Student: The target is the ribosomal processing cysteine protease Prp from Lactobacillaceae: MIKATIKRYRGHVSGFTITGHADAGEYGQDIVCSAVSVLSITTVNGLQEVIGLDVDVDSDDDNGGYLSVNVPVVSDSKKRIQADAVLNTFANGMADIAESYSKYIKLNTAK

The starting binder is a nanobody: EVQLVESGGGLVKPGGSLRLSCAASGFSSSIIYSAWFRQAPGKEREFVSKILRRGRTFYADSVKGRFTISRDNAKNSLYLQMNSLRAEDTAVYYCARMTVSELIFKSIWGQGTLVTVSS

Where do they meet?

Tutor: The site spans a target helix running through Ser37, Ile41 and Glu49, the loop from Gly52 to Val55, and strands bearing Val57, Ser59 and Leu67. The binder's CDR2 loop covers the helix end and target loop, while CDR3 lies between helix and strands. Numbering is sequential along each chain, with no antibody scheme. All structures and outcomes here are computed predictions, not measurements.

Student: With that as the baseline, consider the binder mutations Phe58→Arg, Phe105→Tyr and Lys106→Arg. Phe58 rests on target Gly52, Leu53 and Asp54, Phe105 on target Ser40, Ile41, Val44 and Leu67, and Lys106 on target Asp61. What happens?

Tutor: The predicted effect is negative, and no reliable pose emerges. Two phenylalanines become more polar, which may disturb their packing, but no single mutation can be blamed.

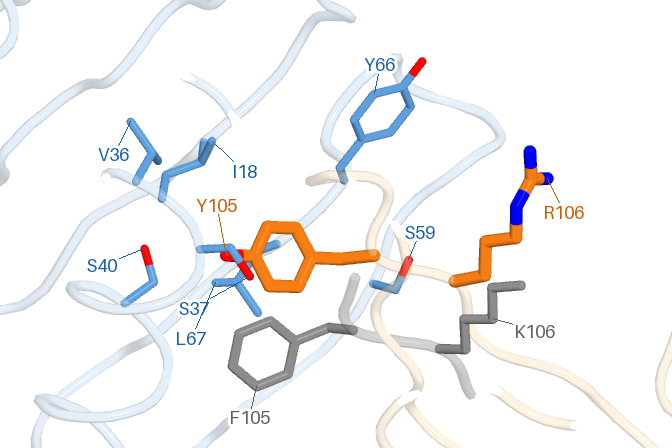
Phe105→Tyr and Lys106→Arg, with old side chains gray, new ones orange, and target residues including Ser40, Ser59 and Leu67 blue. Throughout, dashed lines are the polar contacts of just the one model drawn; the description keeps to bonds found in a majority of the models.

Student: What about Leu52→Gln, Phe58→His and Leu103→Thr? Leu52 touches target Gln48 and Glu49, and Phe58 the target loop. Leu103 meets target Ser34 and Val38, with its backbone hydrogen-bonded to Ser37.

Tutor: This design is inferior by the score. Its placement is uncertain, though a loss of hydrophobic surface at all three positions is a plausible cause.

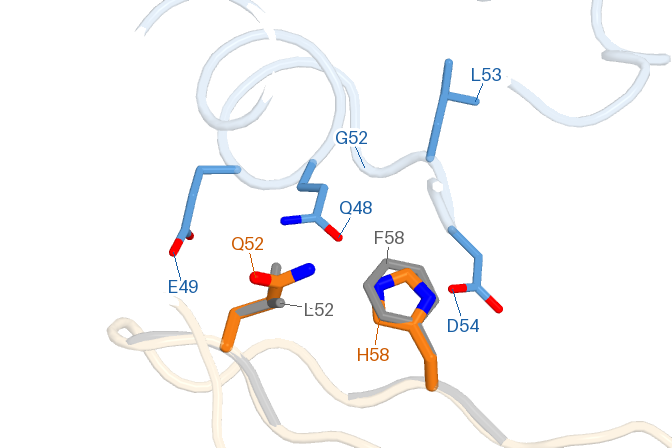
Leu52→Gln and Phe58→His, overlaid on the earlier pose beside target Gln48, Glu49 and Gly52 through Asp54.

Student: Phe58→Trp and Leu103→Met keep those loop and helix contacts hydrophobic. How do they fare?

Tutor: Their predicted effect is negative, again without a dependable pose. Hydrophobicity alone seems insufficient, and shape may matter at one or both positions.

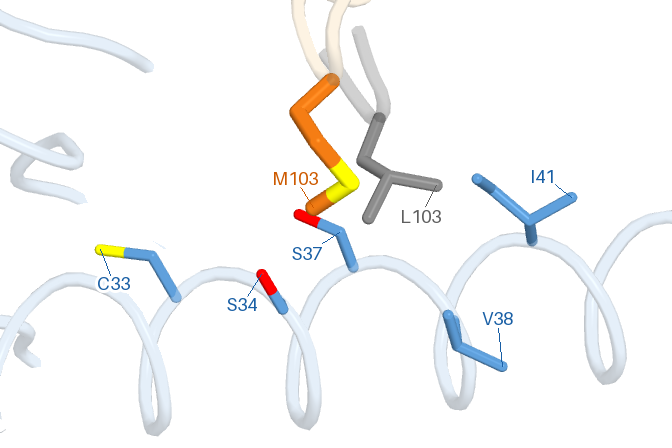
Leu103→Met, superimposed on the earlier pose near target Ser34, Ser37 and Val38.

Student: And Leu52→Asn with Ile104→Asn? Leu52 lies against target Gln48 and Glu49, while Ile104 only grazes target Asp61.

Tutor: The pair is inferior by the score, so the starting design remains the baseline. The new contacts cannot be trusted, but short, polar asparagine may be a poor substitute for either nonpolar side chain.

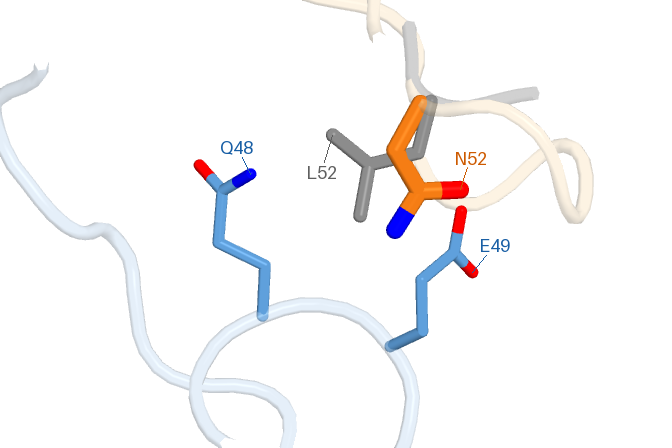
Leu52→Asn, placed on the earlier pose next to target Gln48 and Glu49.

Student: Consider Arg54→Ser and Glu102→Asn. Arg54 leans on target Glu49, and Glu102 has no consistent partner.

Tutor: The predicted effect is positive, and both mutations enter the baseline. Ser54 hydrogen-bonds to target Glu49, and binder Ser107 gains a bond to the backbone of target Ser59. A small hydroxyl may suit that carboxylate better than a long, flexible arginine. Asn102 still has no steady contact, but removing a negative charge near an acidic site could also contribute.

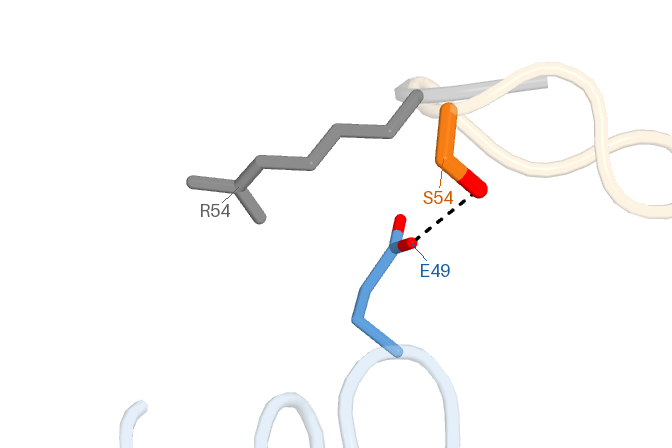
Arg54→Ser beside target Glu49.

Student: What do Leu52→Ile and Arg53→Lys do? Leu52 contacts target Gln48 and Glu49, and Arg53 bonds to that glutamate through its own backbone.

Tutor: This design is superior by the score and becomes the baseline. Both new residues keep those contacts. Elsewhere, the backbone of binder Ile32 bonds to target Gln48, which gives up its bond to binder Lys50. Some packing by binder Phe58 and Ile104 disappears, and binder Arg56 nears the similarly charged target Lys79. Isoleucine's branching may reseat the loop favorably, though neither mutation is isolated.

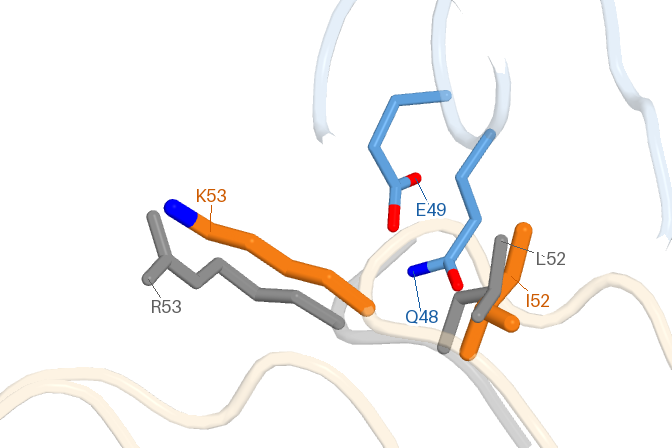
Leu52→Ile and Arg53→Lys with target Gln48 and Glu49.

Student: Suppose Ile52→Leu comes with Ser107→Asn. Ile52 sits on target Gln48 and Glu49, and Ser107 hydrogen-bonds with target Ser59.

Tutor: Here the predicted effect is negative. Leu52 touches the same residues, but target Gln48 switches back from binder Ile32 to Lys50. Asn107 only brushes target Asp58 and Ser59. Either the switch or the loss of serine's bonds could be responsible.

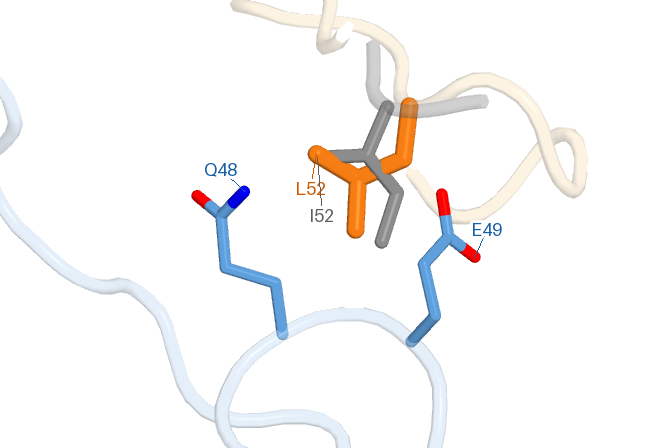
Ile52→Leu against target Gln48 and Glu49.

Student: What of Phe105→Val and Lys106→Asn? Phe105 nestles among target Ser40, Ile41, Val44, Val57 and Leu67, and Lys106 touches target Asp61.

Tutor: That design is inferior by the score. Val105 reaches target Ile41, Ser59 and Leu67 but loses the others, and Asn106 makes only glancing contact. Valine probably leaves the largely hydrophobic pocket between helix and strands underfilled.

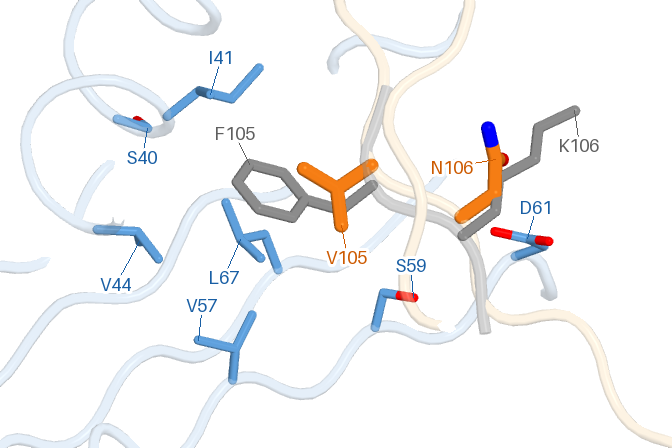
Phe105→Val and Lys106→Asn amid target residues including Ile41, Val44, Asp61 and Leu67.

Student: How about Ile32→Leu and Lys50→Asn? Ile32, in CDR1, has that backbone bond to target Gln48. Lys50 forms a salt bridge with target Asp54 and bonds to the backbone of target Val55.

Tutor: The predicted effect is strongly negative, with no credible pose. Asparagine lacks lysine's charge and reach, so it probably cannot hold the target loop, although leucine may also disturb CDR1.

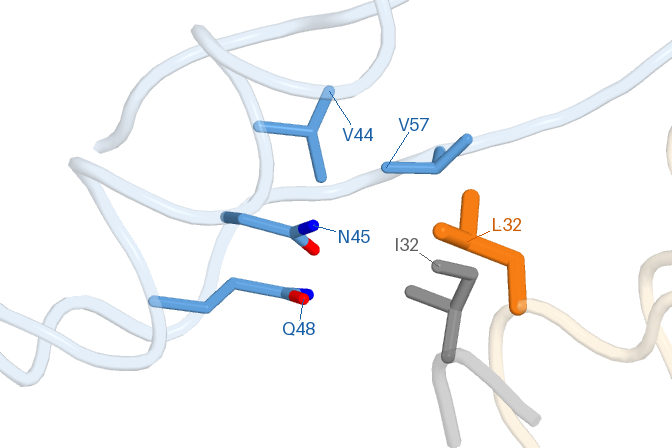
Ile32→Leu near target Val44, Asn45, Gln48 and Val57.

Student: Take Tyr33→Glu and Ser107→Asp. The old side chains hydrogen-bond to the target's backbone, at Val57 and Ser59 respectively.

Tutor: By the score, this is inferior. Glu33 bonds to target Gln48 instead, as does binder Lys50, while binder Ile32 loses its bond there. Asp107 lies close to target Asp58. Giving up the strand bonds and bringing two negative charges together are both likely costs.

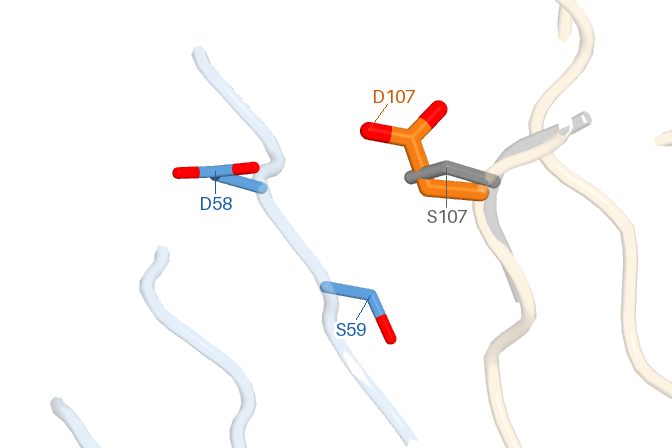
Ser107→Asp alongside target Asp58 and Ser59.

Student: What follows from Val100→Thr, Ser101→Glu and Phe105→Trp? Val100 touches target Ile41, Ser101 has no regular contact, and Phe105 occupies the pocket.

Tutor: The predicted effect is positive, and all three join the baseline. Trp105 keeps the pocket contacts and adds a hydrogen bond to target Ser40. Thr100 still meets target Ile41, and Glu101 finds no steady partner. Binder Leu103 gains contact with target Val38, while binder Lys106 leaves target Asp61 and binder Ser107 loses the bond made by its own backbone. Tryptophan's larger ring and NH donor offer a likely explanation, but the credit belongs to the group.

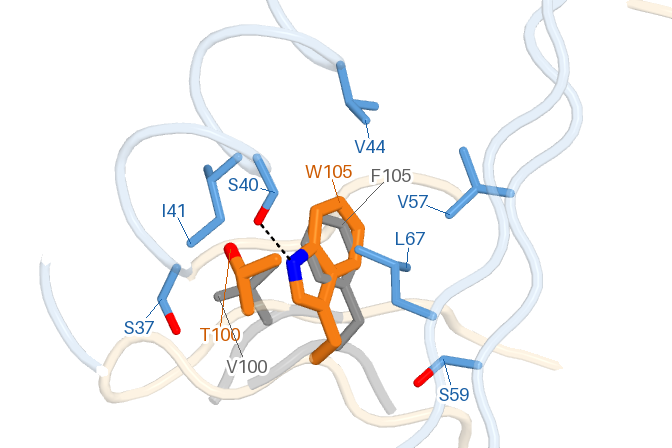
Phe105→Trp and Val100→Thr with target residues including Ser40, Ile41, Val44 and Leu67.

Student: And Phe58→Arg with Ser107→Arg? Phe58 covers target Leu53 and Asp54, and Ser107 still bonds to the backbone of target Ser59.

Tutor: The design is inferior by the score, even though Arg58 forms a salt bridge with target Asp54 and Arg107 with target Asp58. The Leu53 contact and the serine's bond vanish, and binder Ile52 parts from target Glu49. Surface salt bridges compete with water and may not repay those losses.

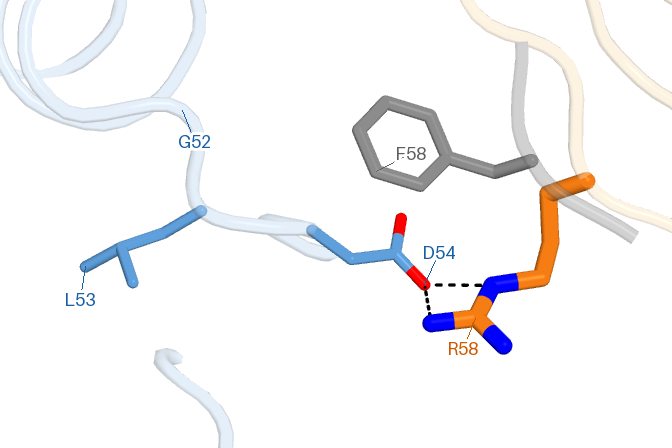
Phe58→Arg over target Gly52, Leu53 and Asp54.

Student: What about Ser28→Thr and Trp105→Phe? Ser28 has no stable target contact, while Trp105 fills the pocket and bonds to target Ser40.

Tutor: Their predicted effect is negative. Phe105 keeps the packing partners but lacks the Ser40 bond, although its backbone and that of binder Ser107 gain bonds to target Ser59. Since Thr28 also makes no steady contact, this is the clearest suggestion that tryptophan itself helps.

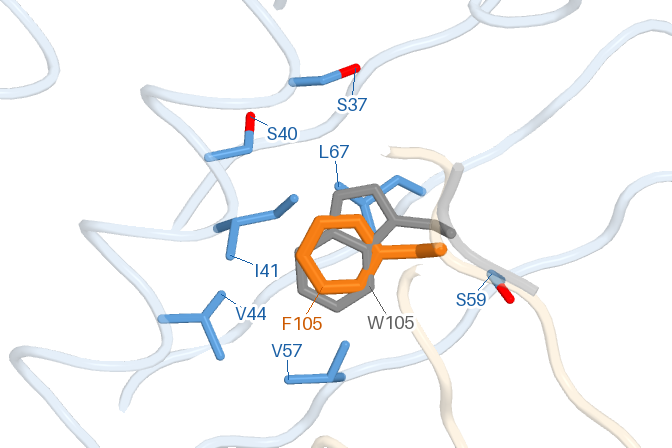
Trp105→Phe among target residues including Ser40, Val44, Ser59 and Leu67.

Student: Consider Ile32→Gln, Met98→Phe and Trp105→Ile. Ile32 bonds to target Gln48, Met98 lies along target Val57, Asp58 and Ser59, and Trp105 sits in the pocket.

Tutor: This is far inferior by the score, and the binder cannot be placed with confidence. Removing the large ring while putting a rigid one on the strand may spoil the fit, but the contacts cannot confirm that.

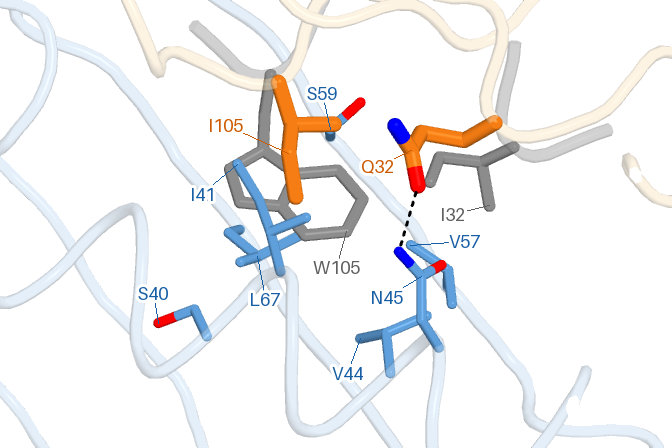
Trp105→Ile and Ile32→Gln near target residues including Ser40, Val44, Asn45 and Val57.

Student: How do Ile52→Thr, Met98→Ile and Trp105→Phe fare? The old residues contact target Gln48 and Glu49, the strand, and the pocket, respectively.

Tutor: The predicted effect is negative. On the target, Thr52 retains only Gln48, Ile98 only Val57, and Phe105 makes no bond to Ser40. Added packing by binder Tyr33, Leu103 and Lys106 apparently does not compensate.

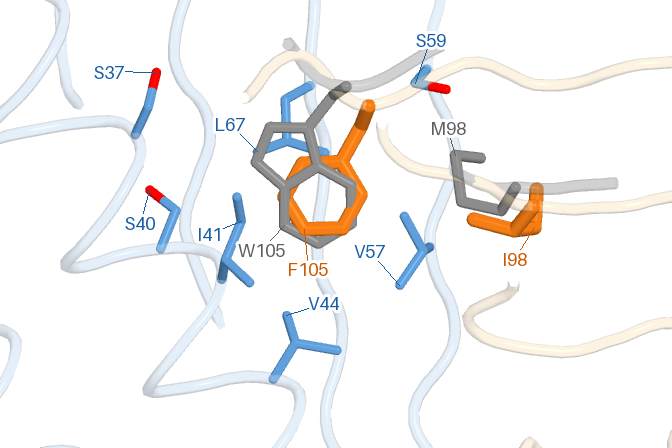
Trp105→Phe and Met98→Ile with target residues including Ser40, Val57 and Ser59.

Student: And Tyr33→Asn with Thr100→Arg? Tyr33 bonds to the backbone of target Val57, and Thr100 rests on target Ile41.

Tutor: A large negative effect is predicted, and the pose is unresolved. Asparagine may be too short to reach the strand, and bulky, charged arginine may fit poorly against isoleucine.

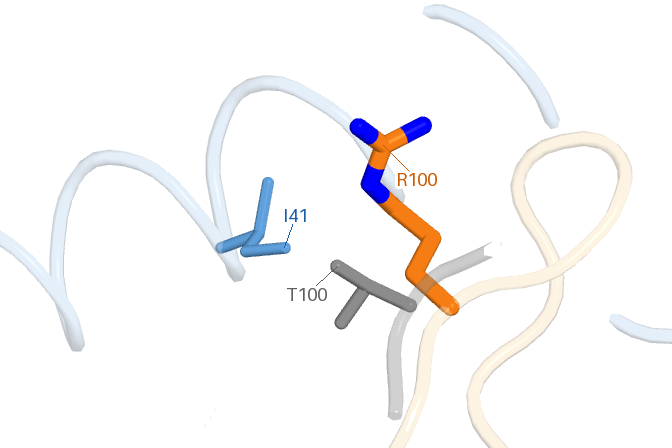
Thr100→Arg next to target Ile41.

Student: What if Met98→Ile and Trp105→Phe, at the strand and pocket, come with Ile52 left in place?

Tutor: The result is inferior to the baseline by the score. Ile98 again reaches only target Val57, and the bond to target Ser40 is absent, despite extra packing by binder Tyr33, Ile104 and Lys106. The pair is therefore unfavorable even without Thr52, perhaps partly because unbranched methionine extends farther along the strand.

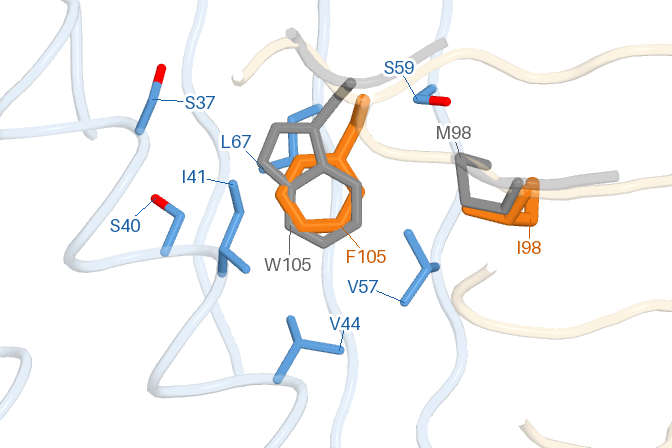
Trp105→Phe and Met98→Ile beside target residues including Ile41, Val57 and Leu67.

Student: What happens with Ile52→Leu, Ser54→Lys and Trp105→Phe? Ile52 touches target Gln48 and Glu49, Ser54 bonds to that glutamate through both backbone and side chain, and Trp105 bonds to target Ser40.

Tutor: By the score, this design is far inferior. Leu52 and Phe105 keep their packing partners, and Lys54 keeps the backbone bond, but the side-chain bonds to target Glu49 and Ser40 disappear. Binder Ile32 also loses target Gln48, and binder Met98 loses target Asp58. These losses probably add up, outweighing some new packing elsewhere.

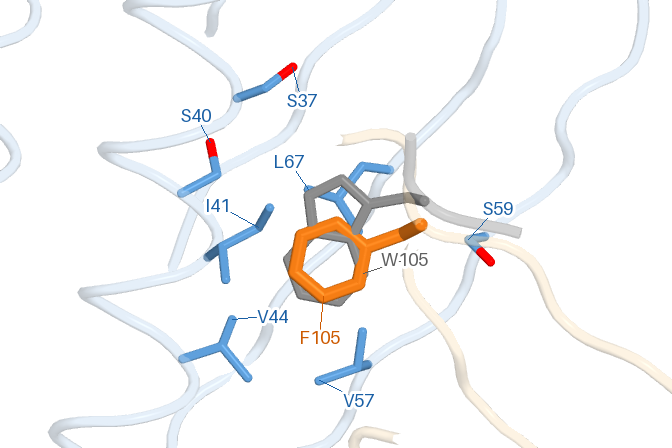
Trp105→Phe facing target residues including Ser40, Ile41 and Val44.

Student: Which design is best overall?

Tutor: The one carrying Leu52→Ile, Arg53→Lys, Arg54→Ser, Val100→Thr, Ser101→Glu, Glu102→Asn and Phe105→Trp. It is far superior to the start by the score, with a moderately confident predicted interface. Its sequence is: EVQLVESGGGLVKPGGSLRLSCAASGFSSSIIYSAWFRQAPGKEREFVSKIIKSGRTFYADSVKGRFTISRDNAKNSLYLQMNSLRAEDTAVYYCARMTTENLIWKSIWGQGTLVTVSS

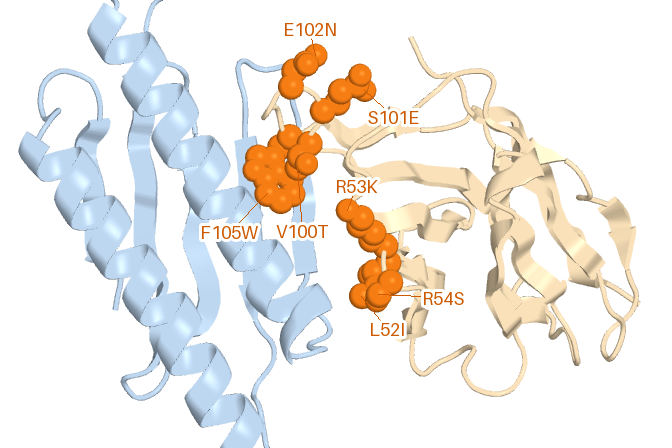
The whole final complex, with the target pale blue, the binder pale orange, and side chains that differ from the start as orange spheres.

Student: So what does this target want from a binder?

Tutor: In CDR3, the predictions favor tryptophan at 105, filling the hydrophobic pocket and bonding to target Ser40, with Leu103 and a compact residue at 100 against the helix. Along the target strand, they favor flexible Met98 and the hydroxyls of binder Tyr33 and Ser107. In CDR2, they favor Ile52 and a small donor, Ser54, against target Glu49, with Lys50 and Phe58 holding the target loop. The backbone bond from binder Ile32 to target Gln48 accompanies the leading designs.

They disfavor shrinking 105, making 52 polar, placing an acid beside target Asp58, and trading packing or backbone bonds for surface salt bridges. Because every design combines mutations, these preferences for individual positions remain inferences.